# Design review: a minibinder for a molybdenum-pterin-binding protein

The surface covered by the binder on this bacterial molybdenum-pterin-binding protein spanned several helices and loops, with lysines and glutamates set among hydrophobic side chains and glycines.

Target sequence: MRYQIKYKVWLEKDGEIIMGLGREKLLKEIQKQGSISKAAKELGISYKKAWSFLKAMEKRLGTKLVETKRGGEKGGGAVLTEEAQKLIKEFEKLVKRFEGVKKRAESNG

Starting binder, 85 residues: DEIDPANYSEEELERMAEELAEVARQVFREEYGSSELPEEELEAIGRRAARKLLANPELTRRLKRDRRLFRRFIRRQILSLLLGQ

All structures were computed, and every verdict on binding is a prediction from a modelled interface, not a measurement. Each variant was made from the baseline, the best design up to that point, and compared with it. Changes always refer to binder positions. The starting binder had no reliable placement on the target.

## 1. Positions 37 and 41

Changing L to V at position 37 and E to D at position 41 left the prediction about level. The loop and helix 2 side chains each lost a carbon, but the binder still had no dependable placement from which to read contacts. The starting design remained the baseline.

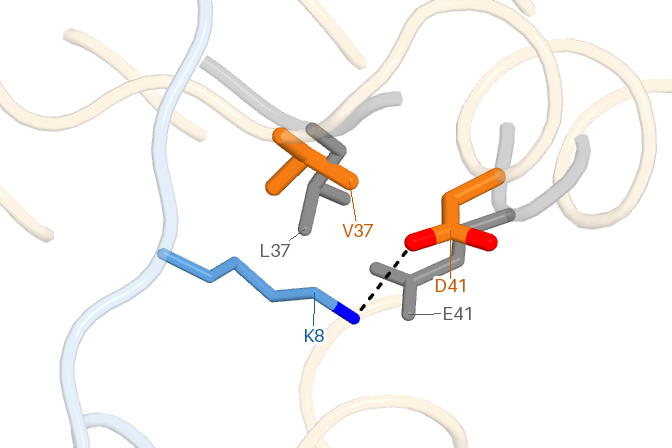
E to D at position 41 and L to V at position 37, with old side chains in gray, new ones in orange and the target's K8 in blue. In every panel, a dashed line is a polar contact in that particular model; some don't hold up in repeat predictions, and the text doesn't count them.

## 2. Position 41

On its own, E to D at position 41 came out ahead in the prediction. The binder now had a defined pose, with D41 in a salt bridge to the target's K8. Both acids carry the same charge, so the shorter reach of aspartate probably suited this spot. The change was kept, and the comparison suggested that V37 had masked its benefit in variant 1.

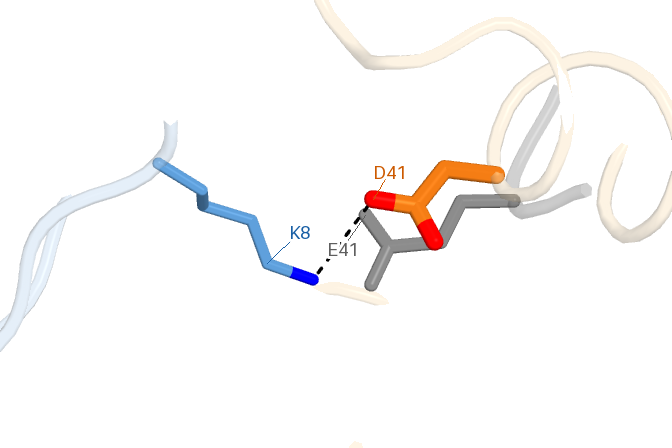
E to D at position 41, beside the target's K8.

## 3. Positions 76 and 79

R to T at position 76, with L to R at position 79, was predicted to destabilize the complex severely. On helix 4, R76 had hydrogen-bonded to the backbone of the target's K41 and rested on its G44, while L79 had lain against the target's G22, K25 and L43. No reliable pose survived. Putting arginine in a hydrophobic contact beside a lysine was a plausible cause, though the changes were not separated.

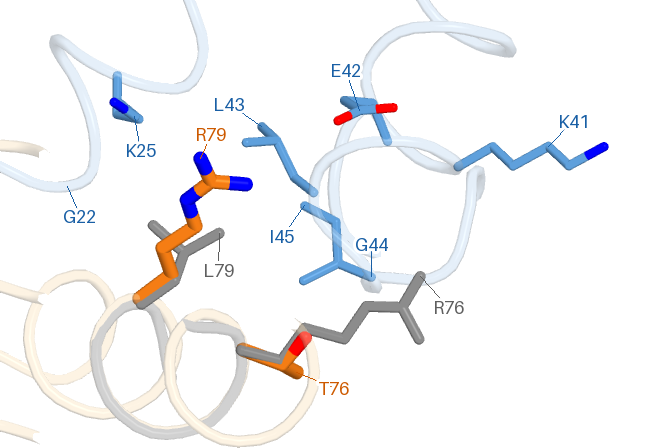
L to R at position 79 and R to T at position 76, laid onto the earlier pose near the target's G22, K25 and K41 to I45.

## 4. Positions 35 and 81

The modelled interface deteriorated sharply with S to D at position 35 and L to A at position 81. The loop's S35 had hydrogen-bonded to the target's Y7, whereas L81 had made no lasting target contact. The binder's placement became uncertain. Aspartate may have been repelled by the target's nearby E99, or alanine may have weakened the binder's own core.

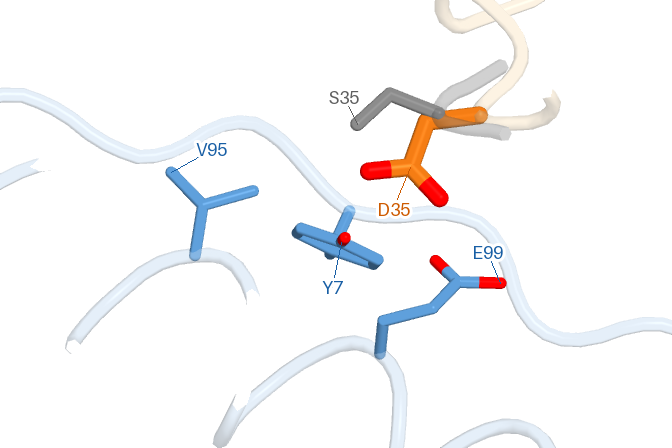
S to D at position 35, laid onto the earlier pose near the target's Y7, V95 and E99.

## 5. Positions 36 and 76

Together, E to Y at position 36 and R to Q at position 76 were predicted to stabilize the complex. E36 had only grazed the target's K6 and Y7. Tyrosine lay against K6, Y7 and K8, and its backbone hydrogen-bonded to that of Y7. At position 76, the hydrogen bond moved from the backbone of the target's K41 to that of E42, and glutamine touched L43 as well as G44.

Elsewhere, the binder's S34 reached the target's K102 and its Q85 bonded to K8, while its E39 lost a salt bridge to K6. Broader packing probably helped, but neither change could take sole credit. Both were carried forward.

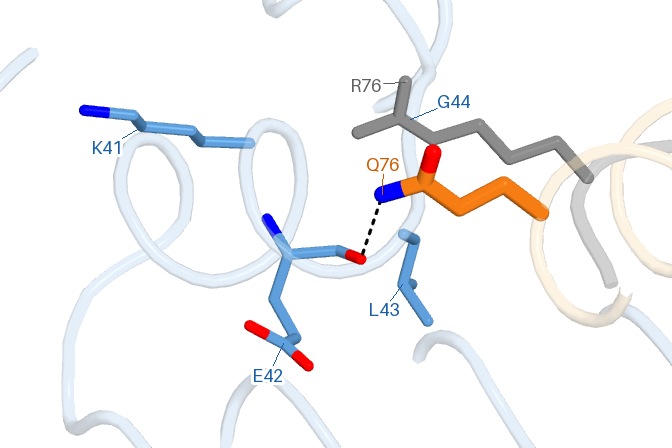
R to Q at position 76, with the target's K41, E42, L43 and G44.

## 6. Position 34

S to D at position 34 came out behind in the prediction. Serine had nestled against the target's Y7 and K102 and hydrogen-bonded to its E99. Aspartate placed a negative charge near that glutamate, apparently trading an attraction for a repulsion.

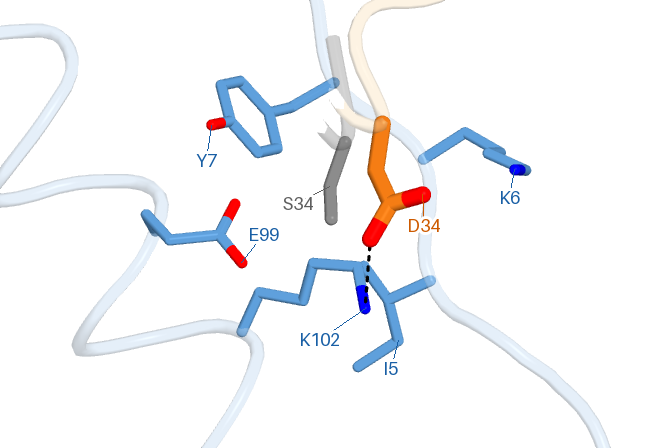
S to D at position 34, with the target's Y7, E99 and K102.

## 7. Positions 35, 79 and 82

Combining S to L at position 35, L to V at position 79 and L to Y at position 82 was expected to hurt binding badly. S35 had brushed the target's Y7 and L21, L79 had covered its G22, K25 and L43, and L82 had met G22. With the loop and helix 4 altered at once and no trustworthy pose left, the cause could not be assigned.

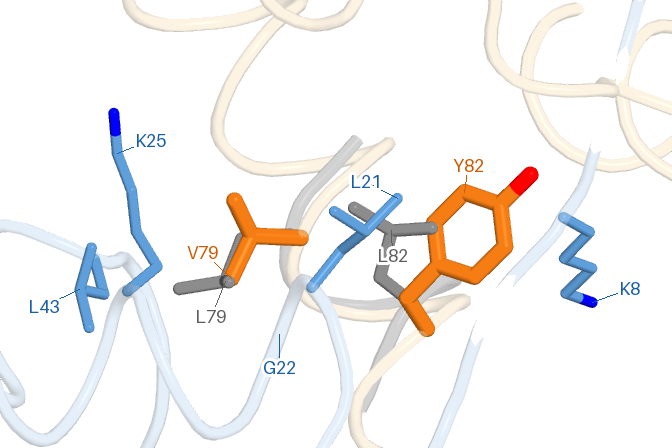
L to V at position 79 and L to Y at position 82, near the target's L21, G22, K25 and L43.

## 8. Positions 28 and 32

With F to G at position 28 and Y to E at position 32, the variant fell far behind in the prediction. Both helix 1 rings had leaned on the target's L21, and Y32 also on its K25. The model no longer placed the binder with confidence. Lost hydrophobic surface could explain this, as could glycine's tendency to loosen a helix.

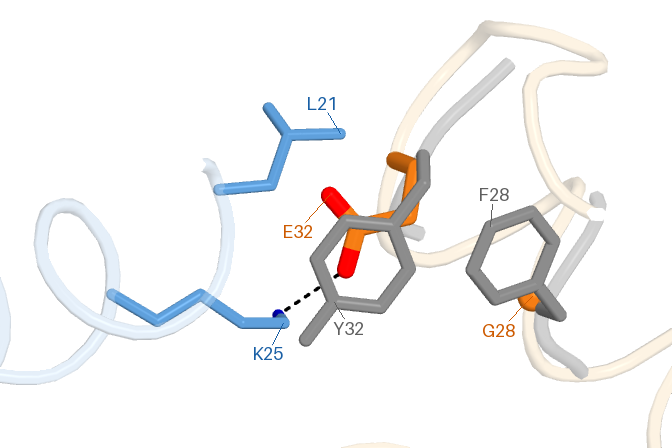
Y to E at position 32 and F to G at position 28, with the target's L21 and K25.

## 9. Positions 31, 32 and 79

E to Q at position 31, Y to W at position 32 and L to E at position 79 were predicted to destabilize the complex greatly. All the original residues had met the target's K25, E31 through a salt bridge and the others through packing. The pose became unreliable. As in variant 3, a charge at position 79 was suspect, but so were the lost bridge and the larger ring.

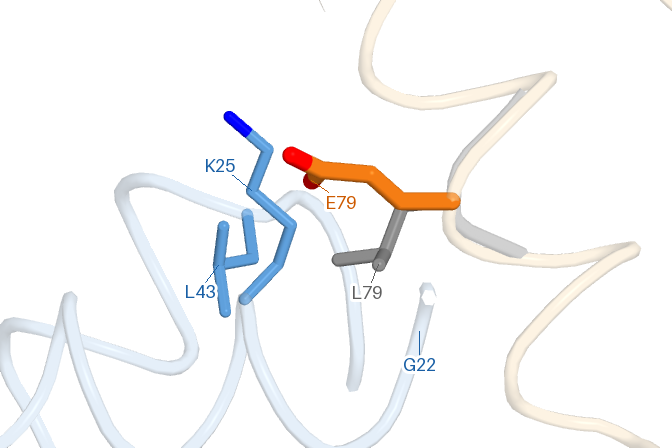
L to E at position 79, laid onto the earlier pose near the target's G22, K25 and L43.

## 10. Positions 34 and 72

The modelled interface deteriorated with S to D at position 34 and R to Q at position 72. Serine's contacts with the target's Y7, E99 and K102 disappeared, as did arginine's salt bridge to its E42. Neither replacement held a steady contact. D34 had already been unfavorable alone, so the cost of Q72 remained unclear.

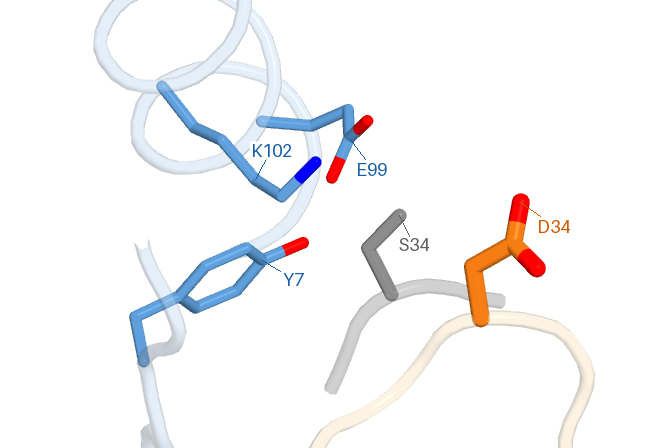
S to D at position 34, near the target's Y7, E99 and K102.

## 11. Positions 79, 81 and 82

A variant with L to V at position 79 and L to Y at both positions 81 and 82 came out ahead in the prediction. V79 kept the target's K25 and L43 but gave up G22. Position 82 shifted from the target's G22 to L21, a hydrophobic partner for the ring, while Y81 made no persistent target contact.

The binder's Y32 gained a hydrogen bond to the target's K25 and its Y36 reached V95, although Q85 lost its bond to K8. All three changes entered the baseline. Variant 7 had shared V79 and Y82, so its result now pointed to L35, the absence of Y81, or both.

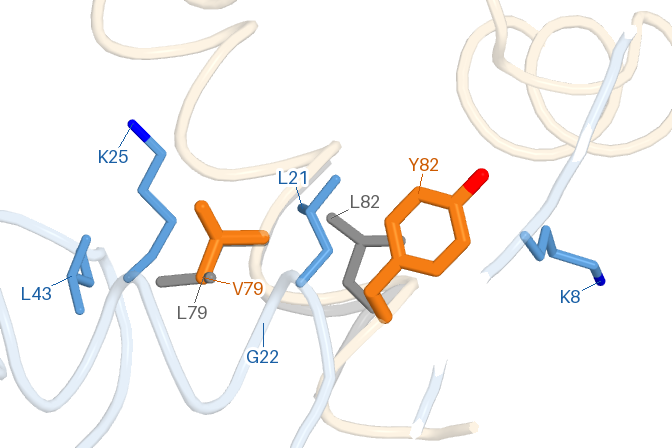
L to V at position 79 and L to Y at position 82, with the target's L21, G22, K25 and L43.

## 12. Position 76

Q to T at position 76 was expected to hurt binding. Threonine still touched the target's L43 and G44 but lost both the packing against E42 and the hydrogen bond to its backbone. It was probably too short to reach the main chain here, as glutamine and arginine had done.

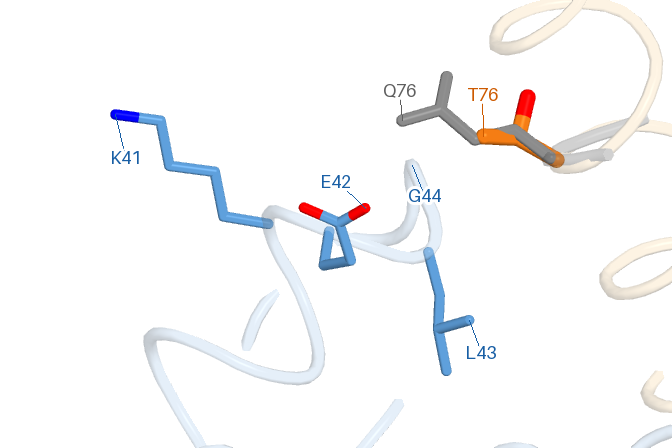
Q to T at position 76, with the target's K41, E42, L43 and G44.

## 13. Positions 32 and 41

Y to Q at position 32 plus D to S at position 41 made the modelled interface deteriorate drastically. Y32 had lain against the target's L21 and K25 and hydrogen-bonded to the latter, and D41 had paired with its K8. No dependable pose remained, and this variant alone could not show which loss mattered.

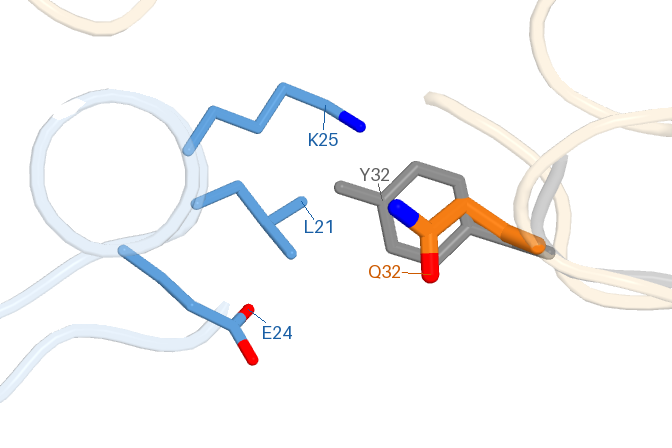
Y to Q at position 32, with the target's L21, E24 and K25.

## 14. Positions 36, 41 and 76

The prediction put Y to E at position 36, D to R at position 41 and Q to R at position 76 far behind the baseline. These changes undid variant 5, removing the ring that met the target's Y7, V95 and K102 and the amide bonded to its E42 backbone. They also put a positive charge where the target's K8 had found an acid. That reversal may have been the main reason the pose was lost, but it was not isolated.

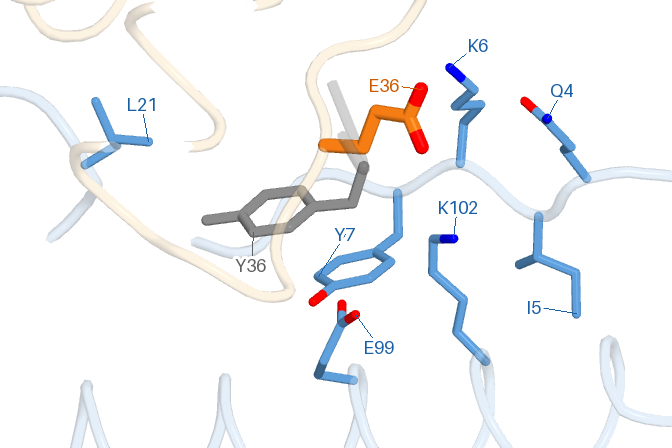
Y to E at position 36, laid onto the earlier pose near the target's K6, Y7, E99 and K102.

## 15. Position 41

D to N at position 41 was predicted to destabilize the complex profoundly. Asparagine is nearly the same size as aspartate but cannot form a salt bridge with the target's K8, and the binder lost its defined placement. Taken with the original glutamate, this implied that the site needed both a negative charge and a short side chain.

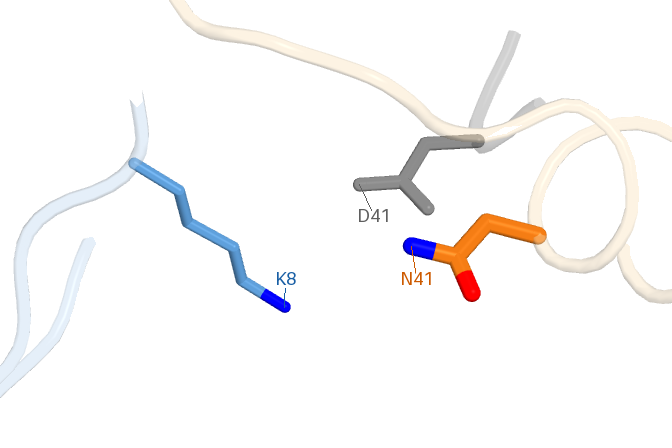
D to N at position 41, beside the target's K8.

## 16. Position 82

The modelled interface deteriorated with Y to F at position 82. Either ring rested on the target's L21, so the local contact did not explain the result. Farther away, the binder's S35 and Y36 lost backbone hydrogen bonds with the target's K6 and Y7, and its Y32 switched its bond from K25 to the L21 backbone. The hydroxyl may have influenced how the whole binder sat.

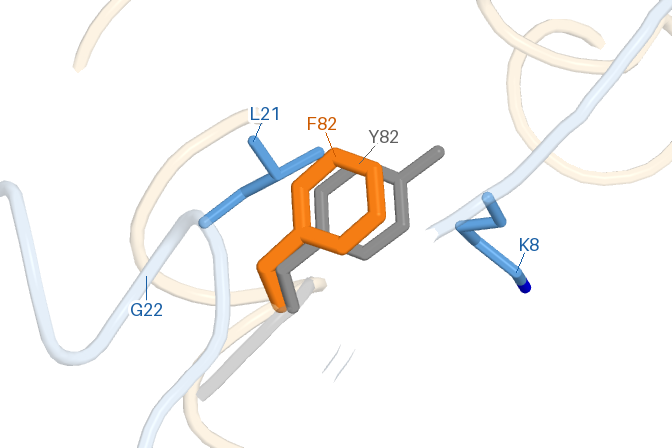
Y to F at position 82, with the target's K8, L21 and G22.

## 17. Positions 32 and 84

Y to Q at position 32, paired with G to E at position 84, was expected to help binding. Glutamine only skimmed the target's K25, giving up tyrosine's packing and hydrogen bond, and the binder's F28 also left the target's L21. However, E84 formed a salt bridge with the target's K49, where glycine had made no steady contact.

The bridge plausibly outweighed those losses and a new approach of the binder's R25 to the like-charged target K6, though E84 was never tested alone. Both changes were kept. Tolerance of Q32 also made S41 the likelier problem in variant 13.

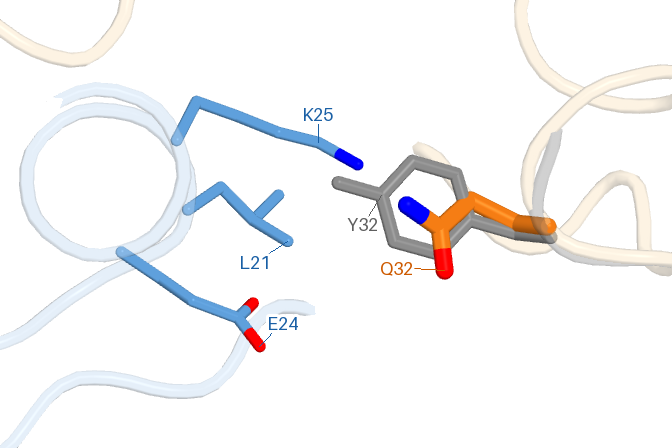
Y to Q at position 32, near the target's L21, E24 and K25.

## 18. Position 35

S to L at position 35 came out far behind in the prediction. Serine had lightly touched the target's K6 and K102, whereas leucine settled against its L21, F91 and V95. Despite this hydrophobic contact, the binder's S34 lost its hydrogen bond to the target's E99, and Y36 its backbone bond to Y7. Accommodating leucine apparently pulled the loop out of register.

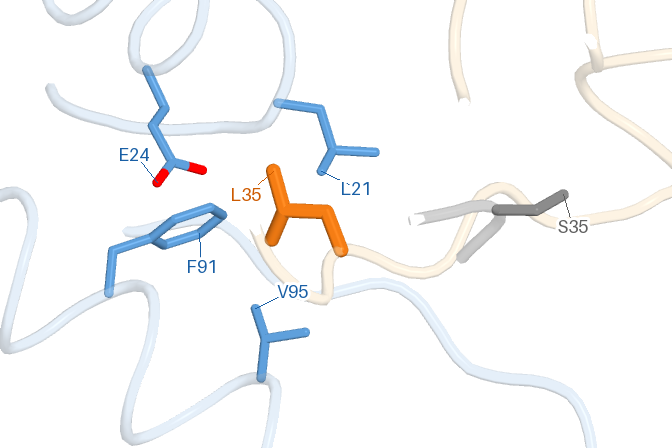
S to L at position 35, with the old binder laid onto the new pose near the target's L21, E24, F91 and V95.

## 19. Position 37

L to V at position 37 was predicted to destabilize the complex. Leucine had just brushed the target's K6, Y7 and L21, and valine made no consistent contact. The same S34 and Y36 hydrogen bonds vanished as in variant 18, and new helix 4 contacts with the target's K41 and E42 did not appear to compensate. In line with variant 1, valine's branching near the backbone may have disfavored the loop's shape.

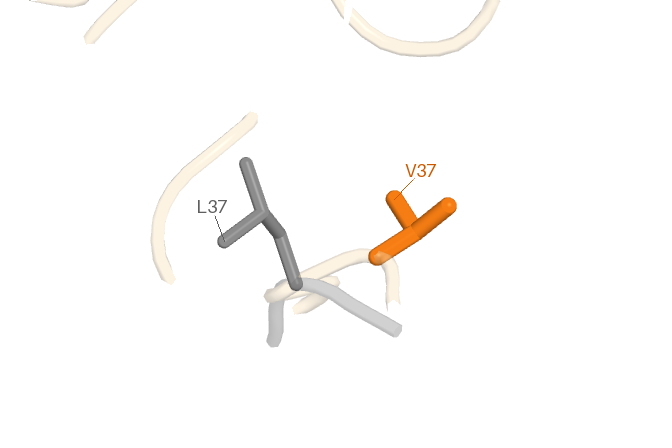
L to V at position 37, with the old binder laid onto the new pose and no target residue close enough to draw.

## The resulting design

Variant 17 was the best overall, far ahead of the start in the prediction and with a confidently modelled interface. It differed from the start by Q32, Y36, D41, Q76, V79, Y81, Y82 and E84.

Final binder: DEIDPANYSEEELERMAEELAEVARQVFREEQGSSYLPEEDLEAIGRRAARKLLANPELTRRLKRDRRLFRRFIRQQIVSYYLEQ

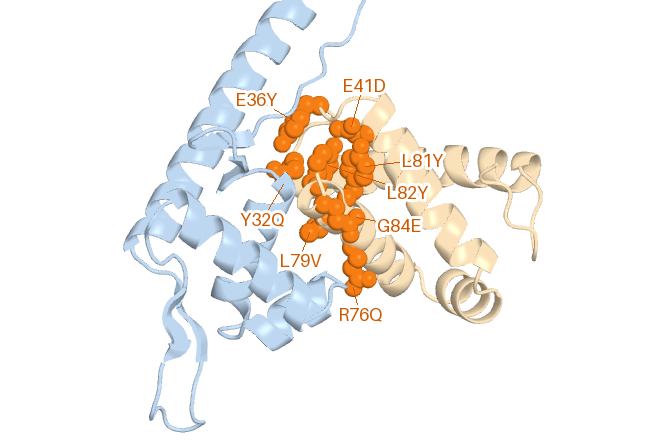
The whole final complex, with the target in pale blue, the binder in pale orange and side chains that differ from the start as orange spheres.

## What the predictions favored

The clearest preference was for a short acid at binder position 41, facing the target's K8. Glutamate and asparagine both fared worse. The binder's E31 and E84 paired with the target's K25 and K49, and its R72 and R75 with E42, although none of these was tested alone.

In the binder's loop, the predictions favored serine at 34 to hydrogen-bond with the target's E99, serine at 35 and leucine at 37. The ring of Y36 lay against the target's Y7, V95 and K102, with its backbone bonded to Y7. Aspartate at 34, leucine at 35 and valine at 37 were changes to avoid, and losing the Y7 backbone bond repeatedly accompanied poorer predictions.

On helix 4, the favored arrangement had glutamine at 76 reaching the target's E42 backbone, a hydrophobic residue at 79 against its K25 and L43, and tyrosine at 82 against its L21. The binder's L83, never varied, sat among the target's G22, R23, L26, I45 and F53. The predictions argued against threonine at 76 and phenylalanine at 82, and less conclusively against either charge at 79, which was only tried alongside other changes.